Fitting a nanobody to the sulfur carrier protein ThiS

The nanobody covers a face of ThiS built mainly from beta strands, along with neighboring loops and the glycine-rich C-terminal tail. This surface mixes hydrophobic side chains, acidic groups and exposed backbone.

Target sequence: MRLMVNGEEKTLQDVRTVADLLAQFDLPPQRVAVELNQNLVRRANFEQQALSEGDQLEIVTFVGGG

Starting binder sequence: QVQLQESGGGLVQAGGSLRLSCTTSGFGSSKKEISWFRQAPGEEREFVGAIITMIGSTDYADSVKGRFTISRDNAKNTFYLQMNSLKTEDTAVYYCAKLKFGATDPNDPSSYYWGQGTQVTVSS

Here is the predicted structure of the unmutated complex.
């Protein structure tokens, strides 16, 4: 499956949902915000939110003080 | 890949205000966030604040809370740091930064793309 992630094309195998995508990059769901095709994906929906060929994602890791 | 450029630094009296700008370009990091850091001579870079615009989240270091505000102009791919009630201890080089995709350690400087910095000097 080919996805656009933060403006960069990535070809990924065995990715069906947002949760699958995050797991492949070792991104903890509690530390990221995800926008799929300009729509915010709530963390509670990461496991149910399906991905399709050519989807555009913005993924932000939280940065804290400290 | 990702490029950042700060501007708007200068000399200002204590109690004054200054607005810094960060223009961003390129890809490989999200357009929906920015972080601001600062570094005084002989010290390590210190977190100032961050914004994630897609969720309306802001976070600020305790030393600047209530005085500094981060915002974005979507039309210009520009982020701002509004600094009010400036103190002499705010004197530093200010940097904007973006977290690299996949980075998990916000305390590691190699986790970020950095701008060149802009000097802010607060006189008493």
């Amino acid at each position: 499956m080919r996805l656009m992630v933060n403006g960069e094309e990535k070809t990924l195998q065995d990715v069906r949902t947002v949760a699958d995508l995050l797991a492949q990059f070792d991104l903890p769901p509690q530390r990221v915000a995800v926008e799929l095709n300009q729509n915010l994906v709530r963390r509670a929906n990461f496991e149910q939110q399906a991905l399709s060929e050519g989807d555009q994602l913005e993924i932000v890791t939280f940065v804290g003080g400290g | 890949q990702v490029q950042l450029q700060e501007s708007g630094g200068g000399l200002v009296q204590a109690g004054g205000s200054l607005r810094l700008s960060c223009t961003t370009s390129g890809f490989g990091s999200s357009k929906k966030e920015i972080s601001w850091f600062r570094q005084a001579p002989g010290e390590e870079r210190e977190f100032v604040g961050a914004i994630i615009t897609m969720i309306g989240s802001t976070d600020y270091a305790d030393s600047v809370k209530g005085r500094f505000t981060i915002s974005r102009d979507n039309a210009k791919n520009t982020f701002y740091l509004q600094m009010n009630s400036l103190k002499t201890e705010d004197t530093a080089v200010y940097y904007c930064a973006k977290l690299k995709f996949g980075a998990t350690d916000p305390n590691d400087p190699s986790s970020y793309y950095w701008g060149q910095g802009t000097q802010v000097t607060v006189s008493s």

Every structure and binding outcome here is computed rather than measured. Residues are numbered sequentially along each chain, not by an antibody scheme.

At the start, the binder's CDR1 loop meets target N6, E35 and E58. CDR2 lies over target A33, V60 and F62, while CDR3 reaches target F25, I59 and T61. Each mutant is made from the running best, initially the starting binder, and compared with it.

Problem 1. Would G28->H make the binder better?

Solution. Probably not; it looks worse. Binder G28 in CDR1 forms a backbone-to-backbone hydrogen bond with target N6, whereas the mutant cannot be placed reliably. Glycine may allow a loop shape that histidine resists.

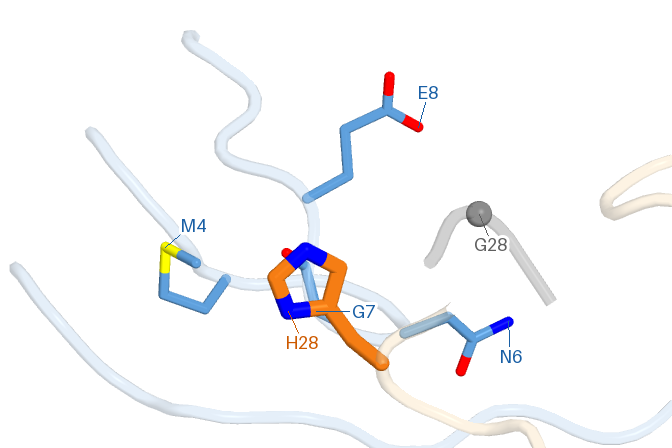
G28->H is overlaid on the earlier pose near target N6, G7 and E8, with the old side chain gray, the new one orange and target residues blue. Here and below, any dashes link polar atoms that lie close in one sampled model; a bond that most other predictions lack is treated as absent in the text.

Problem 2. Determine whether binding rises after M54->L + G56->D.

Solution. No, predicted binding falls. In CDR2, binder M54 spreads across target A33, V34, E35, E58 and V60, while binder G56 has no stable partner. The mutant's pose is uncertain. Leucine may fit less well than flexible methionine, but the two edits are not separated.

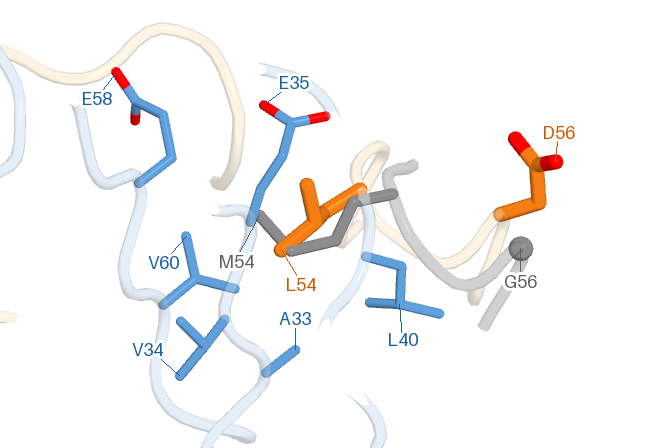
M54->L + G56->D is shown with target A33, V34, E35, L40, E58 and V60.

Problem 3. Does F27->L impair binding to the target?

Solution. Yes, binding is predicted to suffer. Binder F27 in CDR1 rests against target G7 and E8, and with leucine no convincing pose emerges. The broad ring may support this loop better. The starting binder remains the running best.

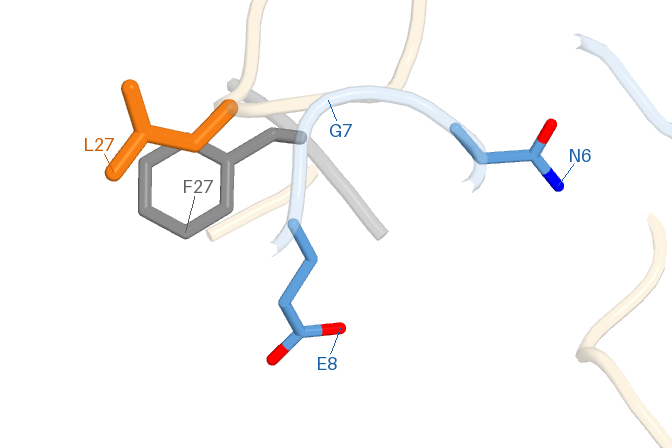
F27->L is overlaid on the earlier pose beside target N6, G7 and E8.

Problem 4. Is S29->Y + S57->Y + L99->Q tolerated without loss of affinity?

Solution. Yes, and predicted affinity even improves. In CDR1, position 29 goes from grazing target N6 to sharing a backbone hydrogen bond with it. In CDR2, position 57 had no lasting contact and now leans on target F62. In CDR3, leucine lay against target T61 and V63, while glutamine stays against T61 and hydrogen-bonds to its backbone. Binder F27 loses target G7. This mutant alone cannot apportion the credit, and all three edits enter the running best.

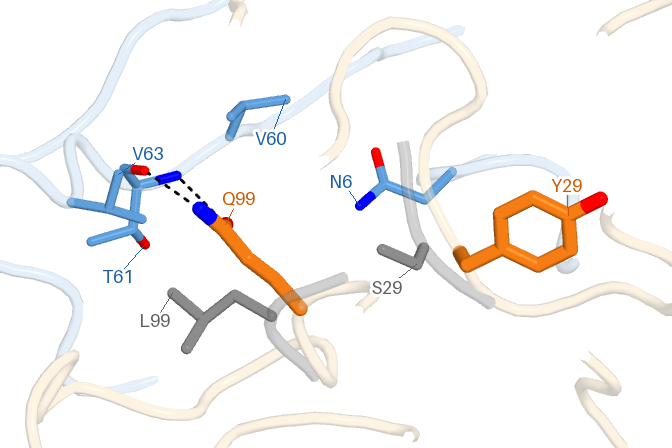
S29->Y + L99->Q is shown with target N6, V60, T61 and V63.

Problem 5. Classify the effect of N107->Y on affinity: enhancing, neutral or detrimental?

Solution. Neutral, by prediction. Binder N107 in CDR3 only brushes target G66, and tyrosine only brushes target V63 and G64. The ring seems to find little to hold, and the edit is dropped.

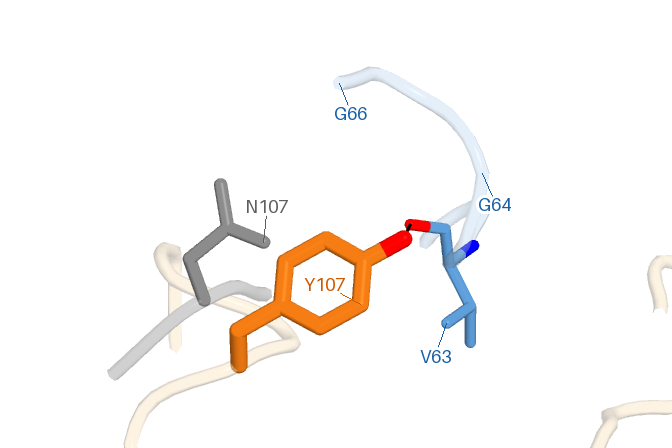
N107->Y is shown near target V63, G64 and G66.

Problem 6. Would S35->F make the binder better?

Solution. Probably not; it looks worse. Serine, at the end of CDR1, scarcely reaches target V63, whereas phenylalanine presses against it. The added contact does not explain the loss, though a bulky ring might crowd its binder neighbors. Serine stays.

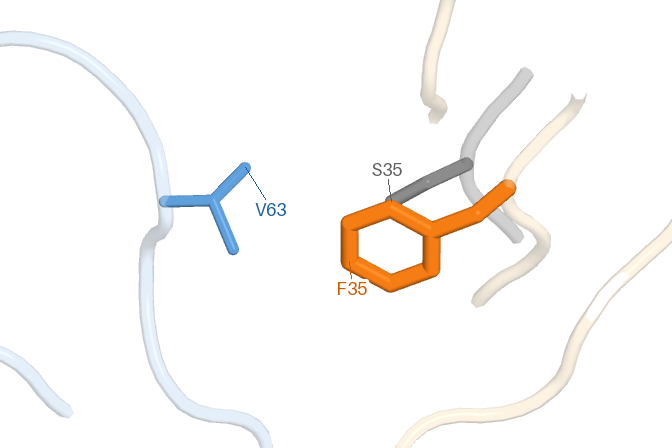
S35->F is shown beside target V63.

Problem 7. Determine whether binding rises after Q99->L.

Solution. No, it falls in the model. Leucine still touches target T61, but its side chain cannot hydrogen-bond to the backbone. Binder Y29, Y57 and F101 also lose contacts with target N6, F62 and K10, respectively. This lone reversal supports keeping glutamine, whose amide may help align the wider interface.

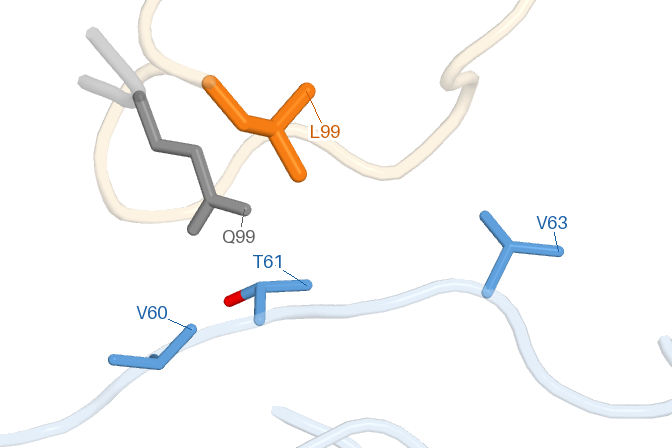
Q99->L is shown with target V60, T61 and V63.

Problem 8. Does I55->V impair binding to the target?

Solution. No, it improves predicted binding. Both side chains at this CDR2 position nestle against target A33, L40 and F62, so the contacts do not explain the gain. Valine, one carbon smaller, may fit this hydrophobic patch more easily. It joins the running best.

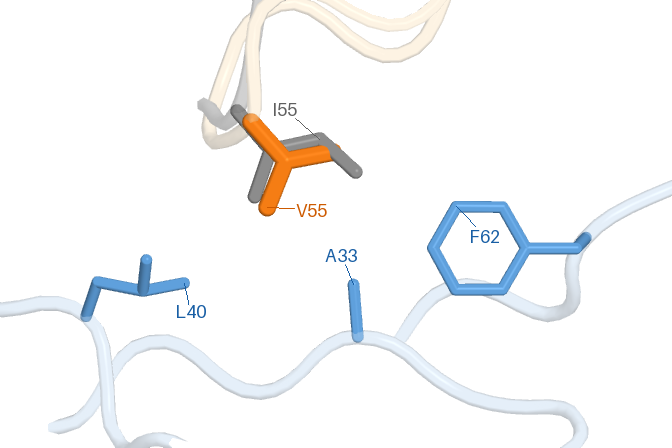
I55->V is shown with target A33, L40 and F62.

Problem 9. Is M54->I tolerated without loss of affinity?

Solution. Yes, with computed affinity about unchanged. Isoleucine keeps target A33, E35, E58 and V60 but gives up V34. Binder F47 loses target G64, and binder V55 loses target L40. A shorter hydrophobic chain apparently covers enough of the site, but the running best keeps methionine.

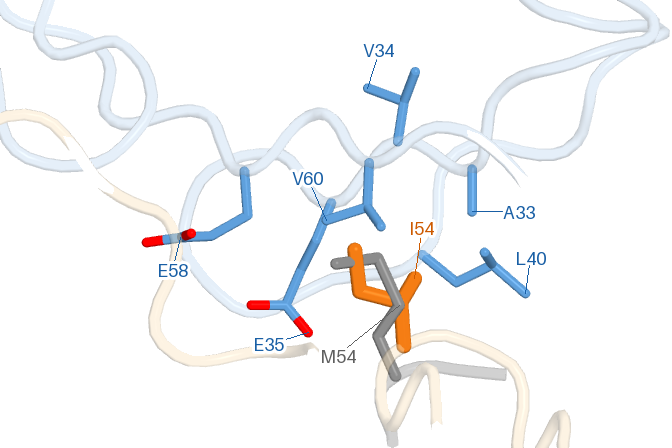
M54->I is shown with target A33, V34, E35, L40, E58 and V60.

Problem 10. Classify the effect of A103->G on affinity: enhancing, neutral or detrimental?

Solution. Neutral in the model. Binder A103 in CDR3 just skims target L27 and T61, and glycine makes no persistent contact. The methyl group seems to contribute little, and the edit is not kept.

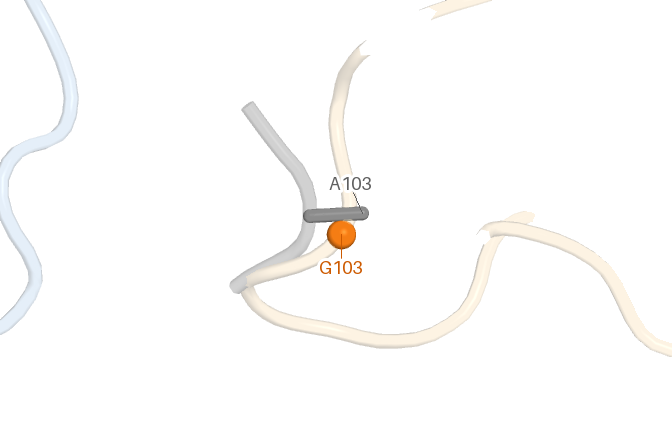
A103->G is shown with no target residue close enough to draw.

Problem 11. Would E33->W make the binder better?

Solution. Probably not; it looks far worse. Either residue contacts target V60, but the surrounding CDR1 contacts shift. Binder Y29 loses its bond to target N6, binder S30 moves its packing from target N6 to E58, and binder K32 from target E58 to E35. Binder F101 picks up target N6. The bulky indole plausibly displaces the loop, and glutamate stays.

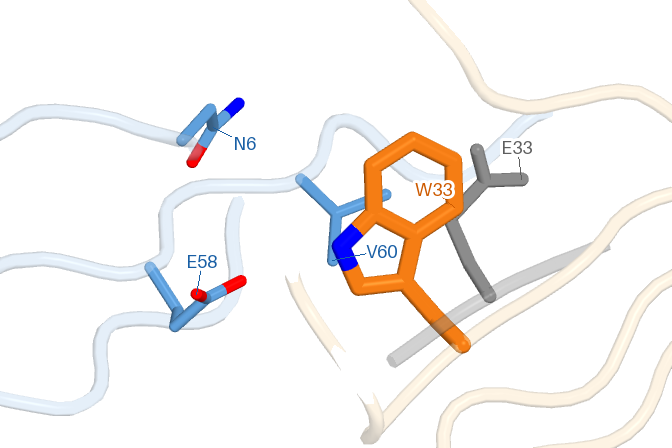
E33->W is shown with target N6, E58 and V60.

Problem 12. Determine whether binding rises after I52->L.

Solution. No, predicted binding stays about flat. Both isomers at this CDR2 position cover target V60 and F62, although binder V55 loses target A33. Hydrophobic bulk may matter more here than branching. Isoleucine is retained.

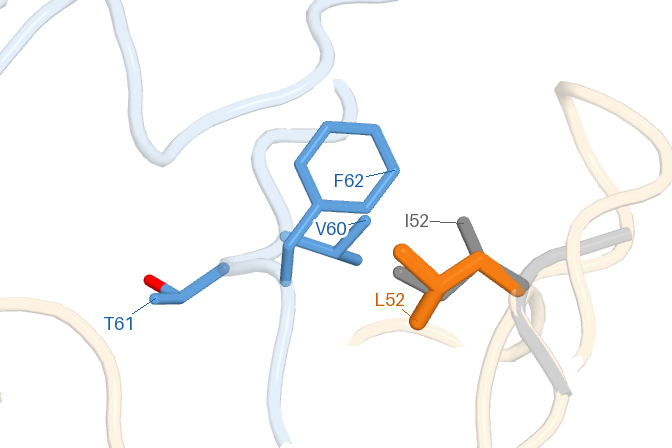
I52->L is shown with target V60, T61 and F62.

Problem 13. Does Y57->S impair binding to the target?

Solution. Yes, predicted binding is severely impaired. In the running best, binder Y57 lies against target F62 and hydrogen-bonds to the backbone of target V63. With serine, the complex has no dependable pose. This reversal isolates the value of tyrosine, which probably lies in offering both a ring and a far-reaching hydroxyl.

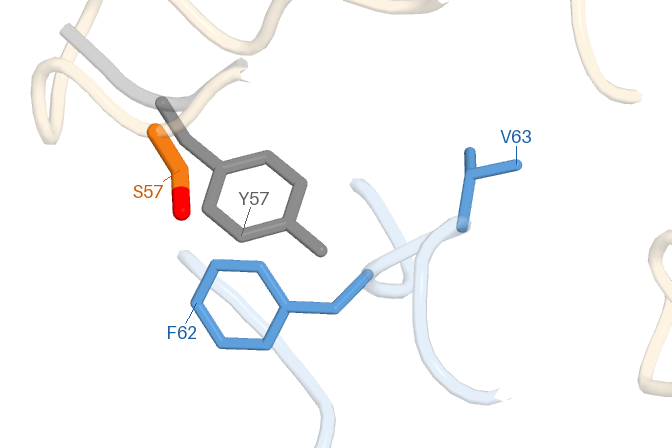
Y57->S is shown with target F62 and V63.

Problem 14. Is Y29->K + K32->G tolerated without loss of affinity?

Solution. No, predicted affinity drops sharply. Position 29 trades its backbone bond with target N6 for a glancing touch on target Q38. Glycine at 32 removes the salt bridge to target E35 and the contact with target E58. Packing also shifts around binder S30, F47, M54 and F101. Losing a positive charge beside these glutamates is a likely cost, but neither edit is tested alone, and neither is kept.

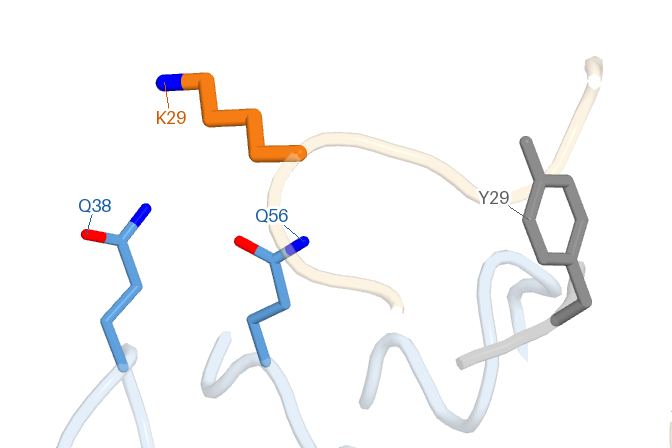
Y29->K is shown near target Q38 and Q56, with the old binder overlaid on the new pose.

Problem 15. Classify the effect of P106->Y on affinity: enhancing, neutral or detrimental?

Solution. Enhancing, by prediction. Proline in CDR3 contacts target V63, whereas tyrosine settles against target T61, and binder V55 loses target A33. The larger ring may cover the strand better. Tyrosine enters the running best.

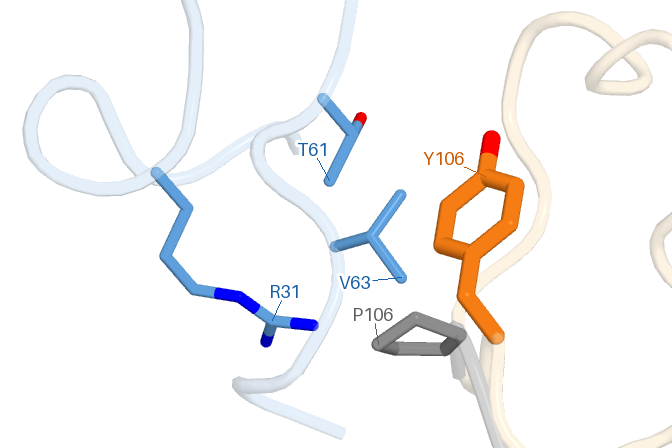
P106->Y is shown with target R31, T61 and V63.

Problem 16. Would G56->D + D59->S make the binder better?

Solution. Probably, yes. Position 56 has no regular target partner before or after. Binder D59 in CDR2, which initially bonded to the backbone of target G65, by now only grazes target V63. Serine restores a hydrogen bond to that G65 backbone. Securing the tail may explain the gain, although the edits are not separated. Both are carried forward.

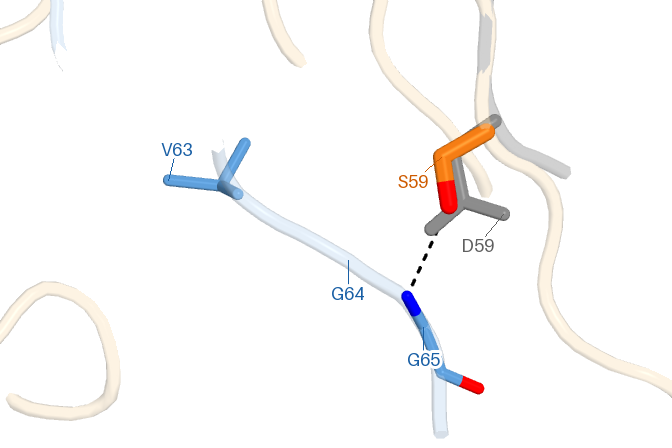
D59->S is shown with target V63, G64 and G65.

Problem 17. Determine whether binding rises after K31->P + M54->I + Y106->P.

Solution. No, computed binding falls steeply. Position 31 loses a faint contact with target E58, and position 54 loses target A33, V34 and L40. Binder Y106 now spans target T61 and V63, of which proline keeps only V63. Binder Y29 and S30 lose their hydrogen bonds to target N6 and E58, respectively, though Y29 gains other packing. Proline may distort CDR1, but the edit at 106 also undoes an earlier gain, so the blame cannot be assigned. The running best stands.

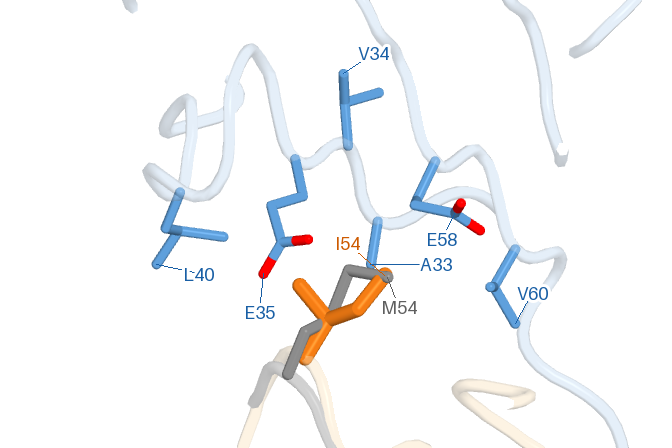
M54->I is shown with target A33, V34, E35, L40, E58 and V60.

Problem 18. Does Y29->S + F101->Y + Y106->H impair binding to the target?

Solution. Yes, modelled binding is far weaker. Serine at 29 loses the backbone bond to target N6. Binder F101 in CDR3 sits among target V5, K10, F25, L27 and I59, and tyrosine keeps all but L27. Histidine at 106 retains target T61 and V63. Binder S30 and M54 shed some packing, while binder S59 gains a bond to the backbone of target V63. A hydroxyl may be unwelcome in the largely nonpolar pocket around position 101, but no edit is isolated, and none is kept.

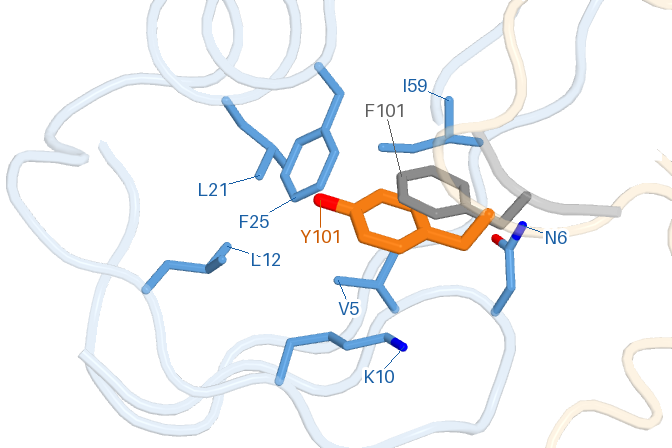
F101->Y is shown with target residues including V5, K10, F25 and I59.

The best design overall is mutant 16, which carries S29->Y + I55->V + G56->D + S57->Y + D59->S + L99->Q + P106->Y and is predicted to bind far better than the starting binder.

Final sequence: QVQLQESGGGLVQAGGSLRLSCTTSGFGYSKKEISWFRQAPGEEREFVGAIITMVDYTSYADSVKGRFTISRDNAKNTFYLQMNSLKTEDTAVYYCAKQKFGATDYNDPSSYYWGQGTQVTVSS

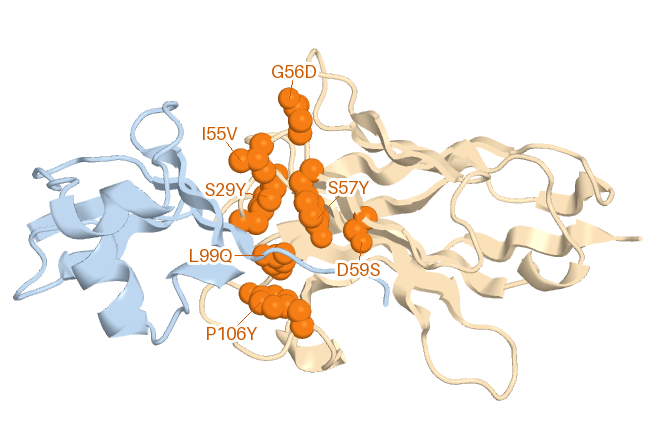
The whole final complex is shown with the target pale blue, the binder pale orange and the side chains that differ from the start as orange spheres.

For ThiS, the predictions favor a binder that combines packing with hydrogen bonds to the backbone of the target's last strand and tail. The clearest evidence supports binder Y57 at target F62 and V63, binder Q99 at target T61, and binder Y106 over target T61 and V63. Binder S59 at target G65 and binder Y29 at target N6 also bond to backbone, but are tested only alongside other edits.

Over target A33, L40, V60 and F62, the predictions favor hydrophobic binder residues: isoleucine or leucine at 52, methionine at 54 (isoleucine is tolerated as a lone edit), and compact valine at 55. The final model also pairs positive binder K32 with target E35, bonds binder S30 to target E58, and seats binder F101 beside target F25 and I59, though their individual worth is untested.

The predictions argue against large aromatics at binder positions 33 and 35, histidine in place of G28, leucine in place of F27, and removing the hydrogen-bonding side chains at 57 and 99. The edits tried at the lightly engaged positions 103 and 107 make little predicted difference.